Client: What is the target, and where does the binder sit on it?

Consultant: It is a GGDEF domain-containing protein from a Campylobacterota bacterium, possibly just one domain of it. The site spans a helix rich in glutamates and neighbouring loops, including the C-terminal tail, where aromatic and charged residues mingle.

Client: The target sequence is: MKNRLIQQIHENFITYLEKILEHTHEYEYRKRRYKVEYTIALYIAKESIDSEYIRKHVRDTDKLVVLDSNLVAMIFDFADEEAGFKAAENILSFIEPKLSNDEIYISVVNSKDAIDVDEHIRKALNLLMENIESGFRDIPEYPIF

The starting design, a helical minibinder of 85 residues, is: MSEEAEEKVDRLMGVLGEEAREEAIPILRALASDDEEAKKVAKFQLIDLIRRVVGGDKGKAFKANRLAYFAVKAFVAERERRARQ

The two are predicted to dock like this:
């Protein structure tokens, strides 16, 4: 029997994909227009994430997307792989201390690692499920090819 | 091992310590492989190695994961370059 978090993502996969996709048009435009990168990070916990607290610390150029009470996405503009991973770490510092349980899972995927936006989002969601299955808590997960 | 991969492994050892090198290299190579089962095993091995060395220091653990990621990418690049030749 699969983990409840994996089941949640699997059952809502298309809904979450569409919600993230709605917020990617400007990032795709800037990528193409200015030849820059952006990074998508996903965060899921077994309890609600205080997204309003995160929003207070988000740059104007980044986007917080609330997918579910316990699942948020961040889109980091102008972020190559290194910058994206560092930004993801920073956001984690606003989530983790407010959790009563340490259990949080993360995925981080840069736009250059995907052919298009659809694949980019699917990679992020699939990687998140892989990290949950592997049981990696407290340590952010990164794409491993 | 390519010069790029060696550089990335050196950076990782800066966080984990030189004594971790012998254990880390096979793990990183497995993560860079095409064998999905080997990659799954190596993922657990990497996290276990990081936790054993850095303990509960989450800042160091995050940094080690990031440095390991770039080391794996260097091994993937090495493998792909060989396959094209």
């Amino acid at each position: 029997m699969k983990n409840r978090l994996i089941q949640q993502i699997h059952e809502n996969f298309i809904t979450y994909l569409e919600k993230i996709l709605e917020h990617t048009h400007e990032y795709e435009y800037r990528k193409r227009r200015y030849k820059v990168e952006y990074t998508i990070a996903l965060y899921i916990a077994k309890e609600s994430i205080d997204s309003e607290y995160i929003r207070k610390h988000v740059r104007d150029t980044d986007k917080l997307v609330v997918l579910d009470s316990n699942l948020v996405a961040m889109i980091f503009d102008f972020a190559d792989e290194e910058a994206g991973f560092k930004a993801a770490e920073n956001i984690l510092s606003f989530i983790e201390p407010k959790l009563s349980n340490d259990e949080i899972y993360i995925s981080v995927v840069n736009s250059k690692d995907a052919i298009d936006v659809d694949e980019h989002i699917r990679k992020a969601l699939n990687l998140l499920m892989e990290n949950i299955e592997s049981g990696f808590r407290d340590i952010p997960e990164y794409p491993i090819f | 091992m390519s010069e790029e991969a060696e550089e990335k492994v050196d950076r990782l050892m800066g966080v984990l310590g030189e004594e971790a090198r012998e254990e880390a290299i096979p793990i990183l190579r497995a993560l860079a492989s095409d064998d999905e089962e080997a990659k799954k095993v190596a993922k657990f091995q990497l996290i276990d190695l990081i936790r054993r060395v850095v303990g509960g220091d989450k800042g160091k653990a995050f940094k080690a994961n990031r440095l390991a990621y770039f080391a794996v990418k260097a091994f993937v690049a090495e493998r792909e370059r060989r396959a094209r030749q």

How should I read the results?

Consultant: Every structure and every effect on binding here is a computed prediction, not a measurement. Each step mutates the running best and is compared with it. Among the residues we discuss, those numbered up to 73 are the binder's, and those from 81 upward are the target's.

Client: The first step is Phe62Asn. What does that phenylalanine touch?

Consultant: From binder helix 4, it rests against target Phe85, Glu89, Pro140 and Tyr142. The mutation is a predicted loss, so the starting design stays. The variant has no dependable modelled placement, but asparagine is probably too short to span this stretch between the target's helix and tail.

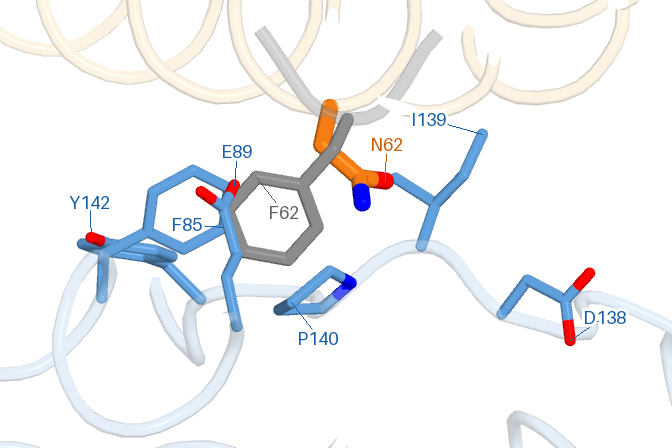
Phe62Asn near target Phe85, Glu89, Pro140 and Tyr142, with the old side chain gray, the new one orange and target residues blue. Only one of the repeated predictions is pictured each time, with dashes for its possible hydrogen bonds; the description keeps to bonds found in a majority of the models.

Client: What about Ile47Val, on helix 3?

Consultant: Ile47 lies against target Phe136 and Ile139. Shortening it is predicted to be harmless, though no better, and is not kept. Valine retains Phe136 and lets go of Ile139, while binder Phe62 picks up Ala88. The Ile139 contact seems dispensable from this position.

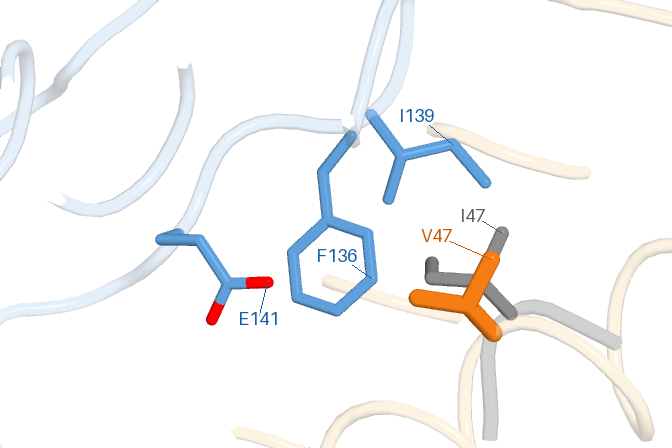
Ile47Val beside target Phe136, Ile139 and Glu141.

Client: And Phe62Tyr + Tyr69Lys?

Consultant: Phe62 has the contacts I described. Tyr69, also on helix 4, hydrogen-bonds to target Glu81 and nestles among Phe85, Tyr142, Pro143 and Phe145. The pair is predicted to diminish binding and is dropped. No reliable arrangement emerges. Removing a ring from such aromatic surroundings is a plausible cause, but the added hydroxyl at 62 could also matter.

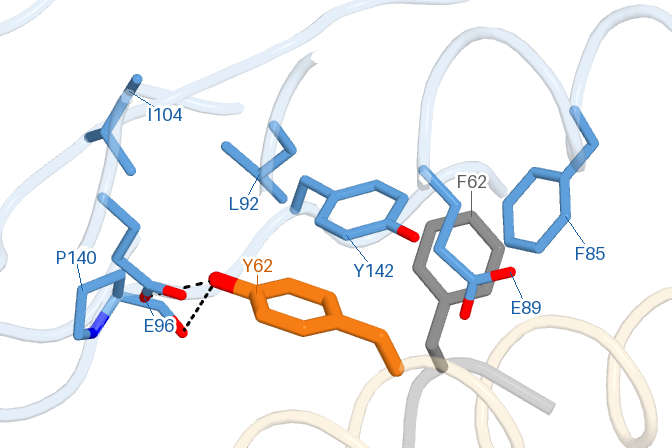
Phe62Tyr with target Phe85, Glu89, Leu92, Glu96, Pro140 and Tyr142.

Client: How does Lys43Gly + Arg51Gln fare?

Consultant: Both sit on helix 3. Lys43 forms a salt bridge with target Glu141, hydrogen-bonds to Asn131 and touches Phe136 and Ile144, while Arg51 leans on Ile139. The combination is predicted to be harmful and is set aside. Its position on the target is uncertain. Glycine removes the lysine's charge and reach and tends to loosen helices, though blame cannot be divided between the mutations.

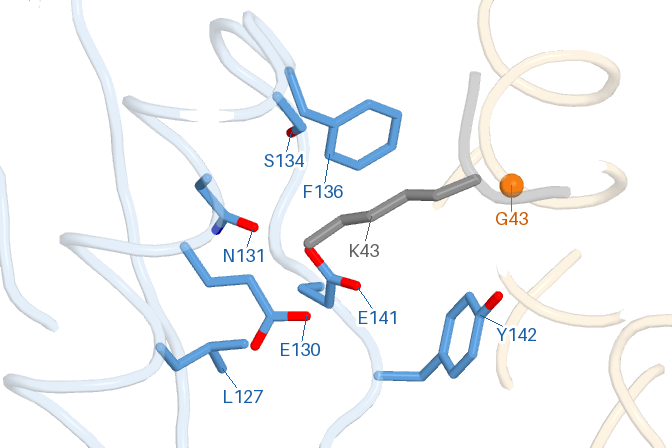
Lys43Gly near target Asn131, Ser134, Phe136 and Glu141.

Client: What happens with Arg66Glu + Lys73Met?

Consultant: On helix 4, Arg66 touches target Phe85, and Lys73 pairs with Glu81 and Asp113 while contacting Phe145. This is a predicted loss, leaving the starting design in place. There are no trustworthy new contacts to read. Still, reversing one positive charge and erasing another likely suits this acidic surface poorly.

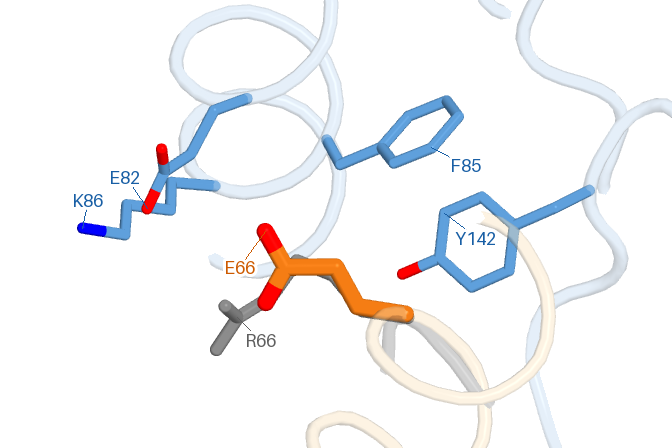
Arg66Glu, laid onto the earlier design's pose, near target Glu82, Phe85, Lys86 and Tyr142.

Client: What does Leu31Val do?

Consultant: Leu31, on helix 2, meets target Ile144 near the tail's tip. Predicted binding is essentially unchanged, and leucine stays. Valine only grazes Ile144 and Phe145, suggesting that close contact here contributes little.

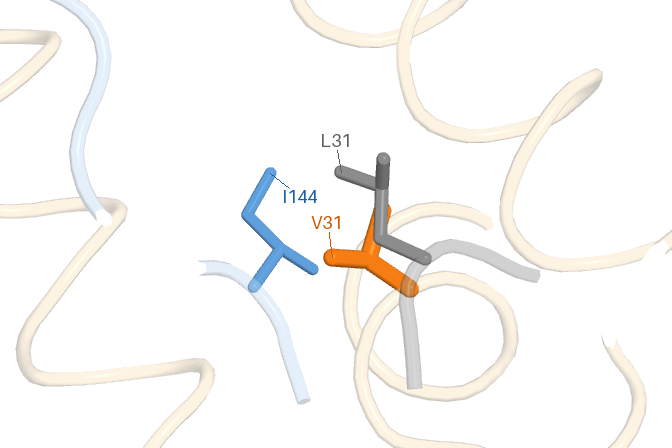
Leu31Val beside target Ile144.

Client: And Ser33Val + Ile47Leu?

Consultant: Ser33, in a binder loop, just brushes target Phe145, and Ile47 contacts Phe136 and Ile139. The pair is predicted to be harmless, with no advantage, so it is not adopted. Val33 makes no lasting contact, Leu47 keeps both partners, and binder Lys43 slips off Phe136. Position 47 appears to accept similar aliphatic side chains.

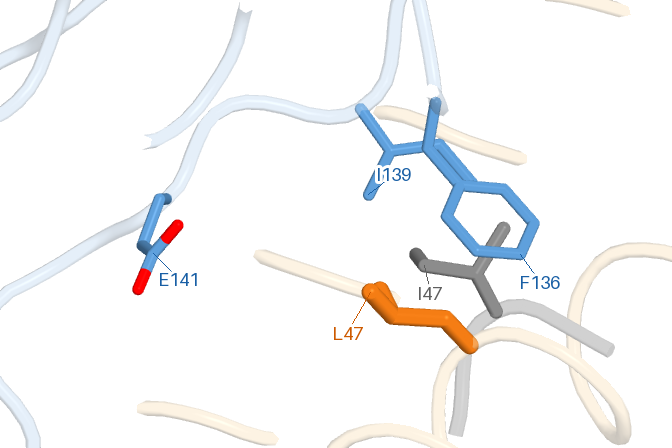
Ile47Leu with target Phe136, Ile139 and Glu141.

Client: What about Phe62Arg?

Consultant: This replaces the ring lying against target Phe85, Glu89, Pro140 and Tyr142. It is predicted to boost binding, and becomes the running best. Arginine gives up the aromatic partners but runs along Glu89, Leu92 and Pro140, forms a salt bridge with Glu96 and hydrogen-bonds to the Asp138 backbone. Nearby, binder Arg66 gains Glu89, while Lys58 packs less against Glu96 and Ala61 less against Ile139. The likely benefit is a long side chain whose charged tip ties the target's helix and tail together.

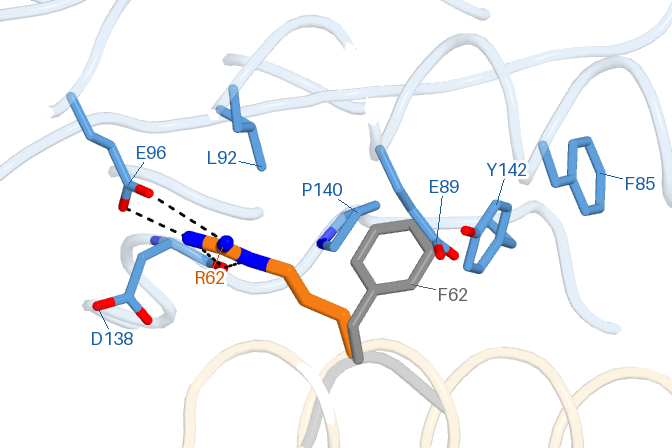
Phe62Arg among target Phe85, Glu89, Leu92, Glu96, Asp138 and Pro140.

Client: How does Arg62Lys compare?

Consultant: Arg62 links target Glu96 to the Asp138 backbone and touches Glu89, Leu92 and Pro140. Lysine is a predicted loss, so arginine remains. The Glu96 salt bridge survives, but the Asp138 bond and Pro140 contact go, and salt bridges shift elsewhere. Charge alone is apparently insufficient: arginine's broad guanidinium group can serve more partners at once.

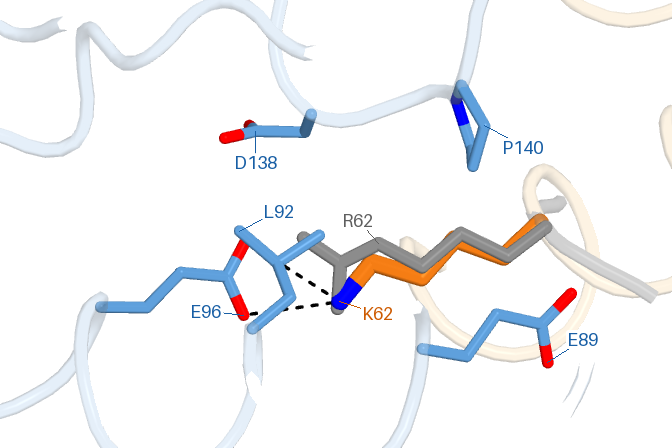
Arg62Lys with target Glu89, Leu92, Glu96, Asp138 and Pro140.

Client: And Arg51Lys + Phe70Leu?

Consultant: Arg51 now hydrogen-bonds to the backbone of target Arg137, and Phe70, on helix 4, covers Glu81, Glu82 and Phe85. Together the mutations are predicted to diminish binding, and neither is kept. Lys51 finds no stable partner, and Leu70 reaches only Glu82. Either the missing hydrogen bond or the reduced coverage of the target helix could be responsible.

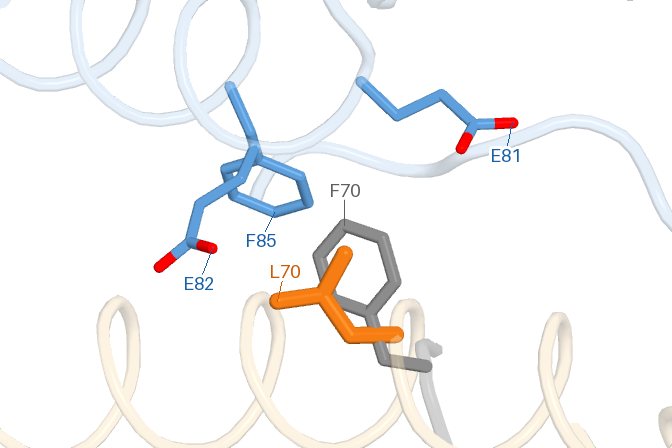
Phe70Leu against target Glu81, Glu82 and Phe85.

Client: What comes of Lys43Asn + Ile47Phe?

Consultant: Lys43 pairs with target Glu141 and touches Phe136, and Ile47 meets Phe136 and Ile139. The result is a large predicted loss, and the running best stands. Asn43 loses the salt bridge and scarcely reaches Phe136. Phe47 keeps isoleucine's partners, but binder Arg51 loses its backbone bond and Arg66 its salt bridge with Glu82. The missing charge may be the cause, or the bulkier ring may displace helix 3.

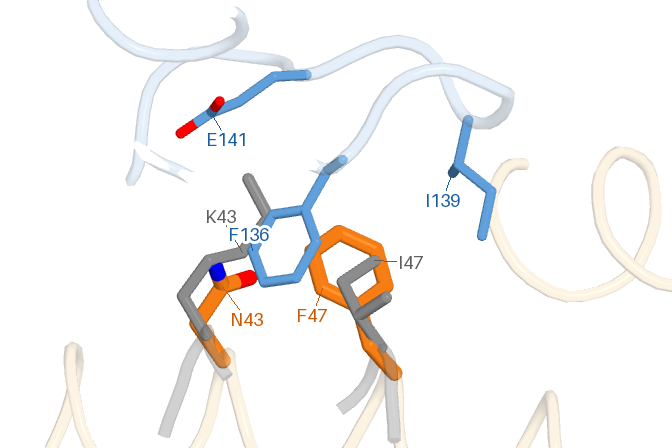
Lys43Asn + Ile47Phe near target Phe136, Ile139 and Glu141.

Client: What about Leu31Asn + Arg62Gln?

Consultant: Leu31 touches target Ile144, and Arg62 holds Glu96 and the Asp138 backbone. This pair is predicted to be very harmful and is discarded. Asn31 hardly meets Ile144, and Gln62 retains only Glu89. Binder Tyr69 also loses a hydrogen bond to Asp113. Since valine at 31 is tolerated and even lysine at 62 is not, I suspect the shorter, uncharged glutamine, although this step does not isolate it.

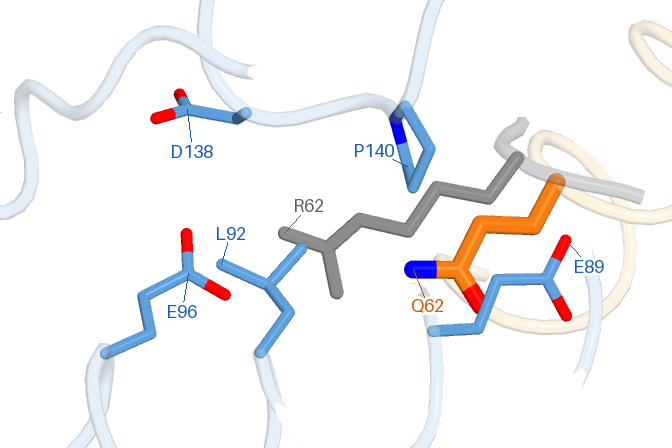
Arg62Gln with target Glu89, Leu92, Glu96, Asp138 and Pro140.

Client: How about Asn65Trp + Val72Ile?

Consultant: Both are on helix 4. Asn65 touches target Ile139 and hydrogen-bonds to the Pro140 backbone, while Val72 only skims Ile144. They bring a predicted gain and join Arg62 in the running best. Trp65 spreads across Phe85, Phe136, Ile139 and Glu141, and Ile72 reaches Phe145. Some contacts lapse, including binder Phe44's with Phe136. Burying more of the tail's hydrophobic surface probably outweighs that, with the credit shared.

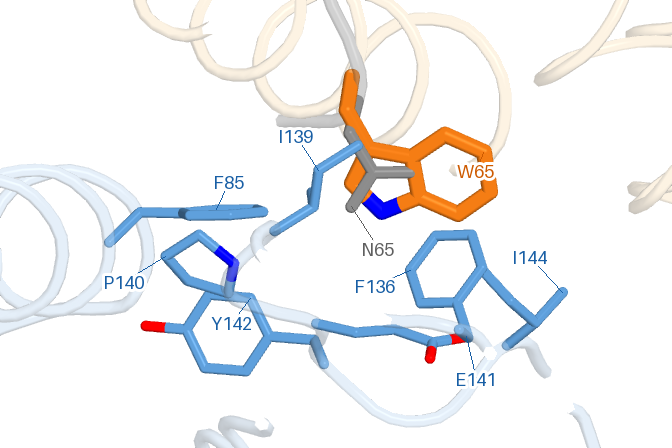
Asn65Trp among target Phe85, Phe136, Ile139, Pro140 and Glu141.

Client: And Glu36Pro + Ala61Met?

Consultant: Glu36, on helix 3, has no regular target partner, and Ala61, on helix 4, sits at the edge of target Ile139. The pair is predicted to be helpful, and both are carried forward. Met61 settles against Ile139, while Pro36 stays clear of the target. Binder Leu31 and Lys43 gain Phe145, Lys39 loses its bond to that residue's backbone, and Trp65 shifts off Phe85 and Glu141. Methionine may fill a gap, and proline may steady the start of its helix, but their effects cannot be separated.

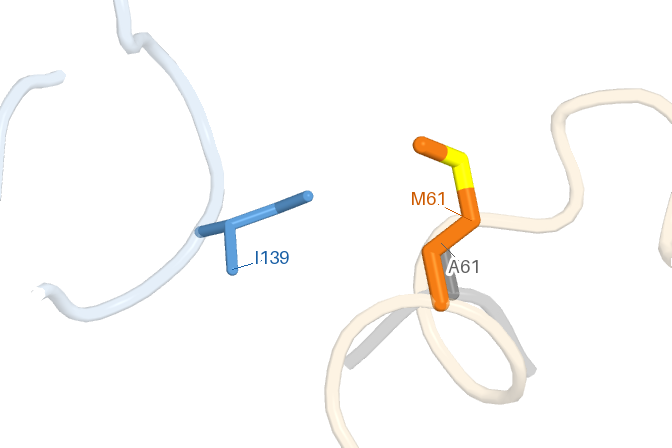
Ala61Met beside target Ile139.

Client: What does Trp65Val do?

Consultant: Trp65 now lies among target Phe136, Ile139, Tyr142 and Phe145 and hydrogen-bonds to the Pro140 backbone. The mutation is predicted to diminish binding, so tryptophan stays. Valine keeps all those partners except Phe136 and Pro140, and binder Leu31 and Tyr69 lose Phe145. This suggests that the indole itself matters, offering both a broad face and a hydrogen-bond donor.

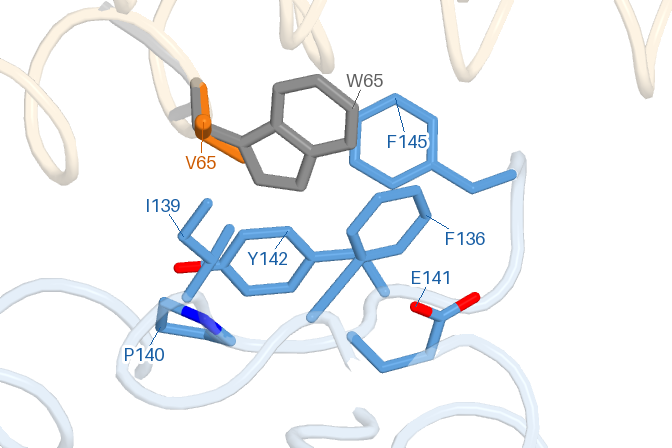
Trp65Val with target Phe136, Ile139, Pro140, Tyr142 and Phe145.

Client: And Phe44Lys + Lys58Leu?

Consultant: Phe44, on helix 3, no longer has a consistent target contact. Lys58, on helix 4, forms salt bridges with target Glu96, Asp102 and Asp138, close to the positive Arg137. The prediction is neutral, and the running best is retained. Lys44 stays unengaged, Leu58 only brushes the target, and binder Trp65 loses its backbone bond. The contacts do not explain why this costs so little; exposed salt bridges may simply be worth less than they appear.

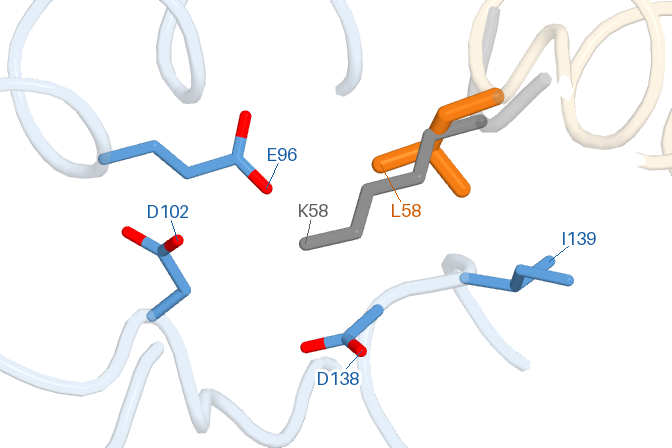
Lys58Leu near target Glu96, Asp102, Asp138 and Ile139.

Client: What about Arg62Asn + Arg66Tyr?

Consultant: Arg62 still holds target Glu96 and the Asp138 backbone. Arg66 pairs with Glu82 and Glu89 and lies along Phe85 and Lys86. A large predicted loss follows, and both arginines stay. The variant cannot be placed with any assurance. Stripping both charges from the face that meets the acidic helix is the likely reason, though their shares are unknown.

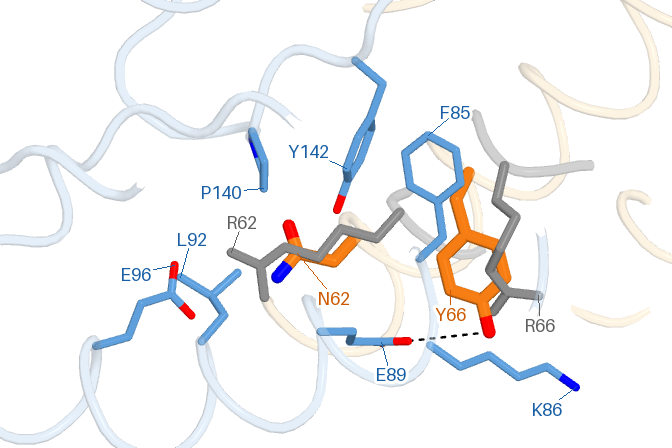
Arg62Asn + Arg66Tyr near target Phe85, Lys86, Glu89, Leu92 and Glu96.

Client: How does Trp65Met fare?

Consultant: It replaces the indole that contacts target Phe136, Ile139, Tyr142, Phe145 and the Pro140 backbone. It is predicted to diminish binding sharply and is not kept. Methionine retains only Ile139, and binder Tyr69 loses Phe145. It fares worse than the smaller valine, so shape seems to count as well as size: a flexible chain appears to replace the rigid ring poorly.

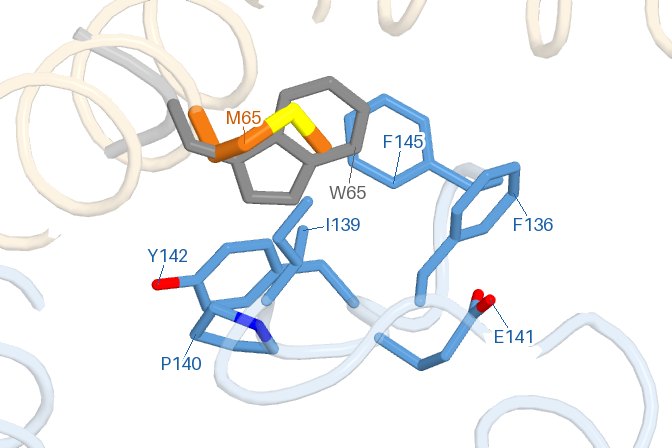
Trp65Met with target Phe136, Ile139, Pro140, Tyr142 and Phe145.

Client: Which design comes out best overall?

Consultant: The one carrying Glu36Pro + Ala61Met + Phe62Arg + Asn65Trp + Val72Ile, a large predicted gain over the start, with a confidently modelled interface. Its sequence is: MSEEAEEKVDRLMGVLGEEAREEAIPILRALASDDPEAKKVAKFQLIDLIRRVVGGDKGKMRKAWRLAYFAIKAFVAERERRARQ

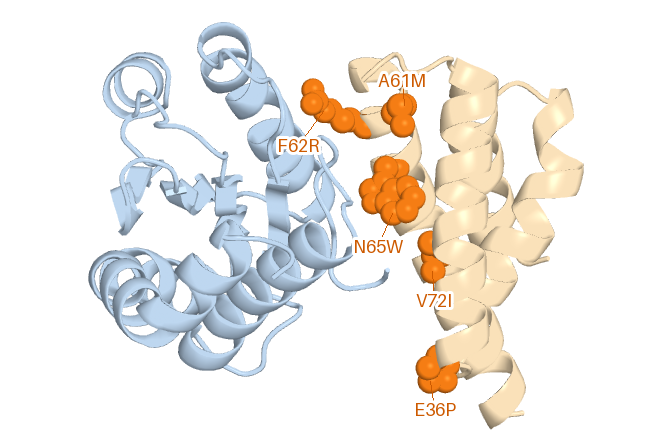
The whole final complex, with the target pale blue, the binder pale orange and side chains that differ from the start as orange spheres.

Client: So what does this target want from a binder?

Consultant: The predictions favor a helix that supplies positive charge to the target's acidic helix and broad hydrophobic side chains to its tail. The clearest preferences are arginine at binder position 62, joining target Glu96 to the Asp138 backbone, and tryptophan at 65, set among the tail's aromatics and bonded to the Pro140 backbone.

Evidence from paired mutations is less certain. It favors Met61 against target Ile139, Ile72 against Phe145 and Pro36 away from the interface. It also supports keeping the rings of binder Tyr69 and Phe70 near target Phe85, and the charges of binder Lys43, Arg66 and Lys73 facing target glutamates. Positions 31 and 47 tolerate smaller aliphatic residues, and 44 and 58 appear forgiving.

The predictions argue against short polar residues or even lysine at 62, valine or methionine at 65, and removing positive charge opposite the target's Glu81, Glu82, Glu89 and Glu141.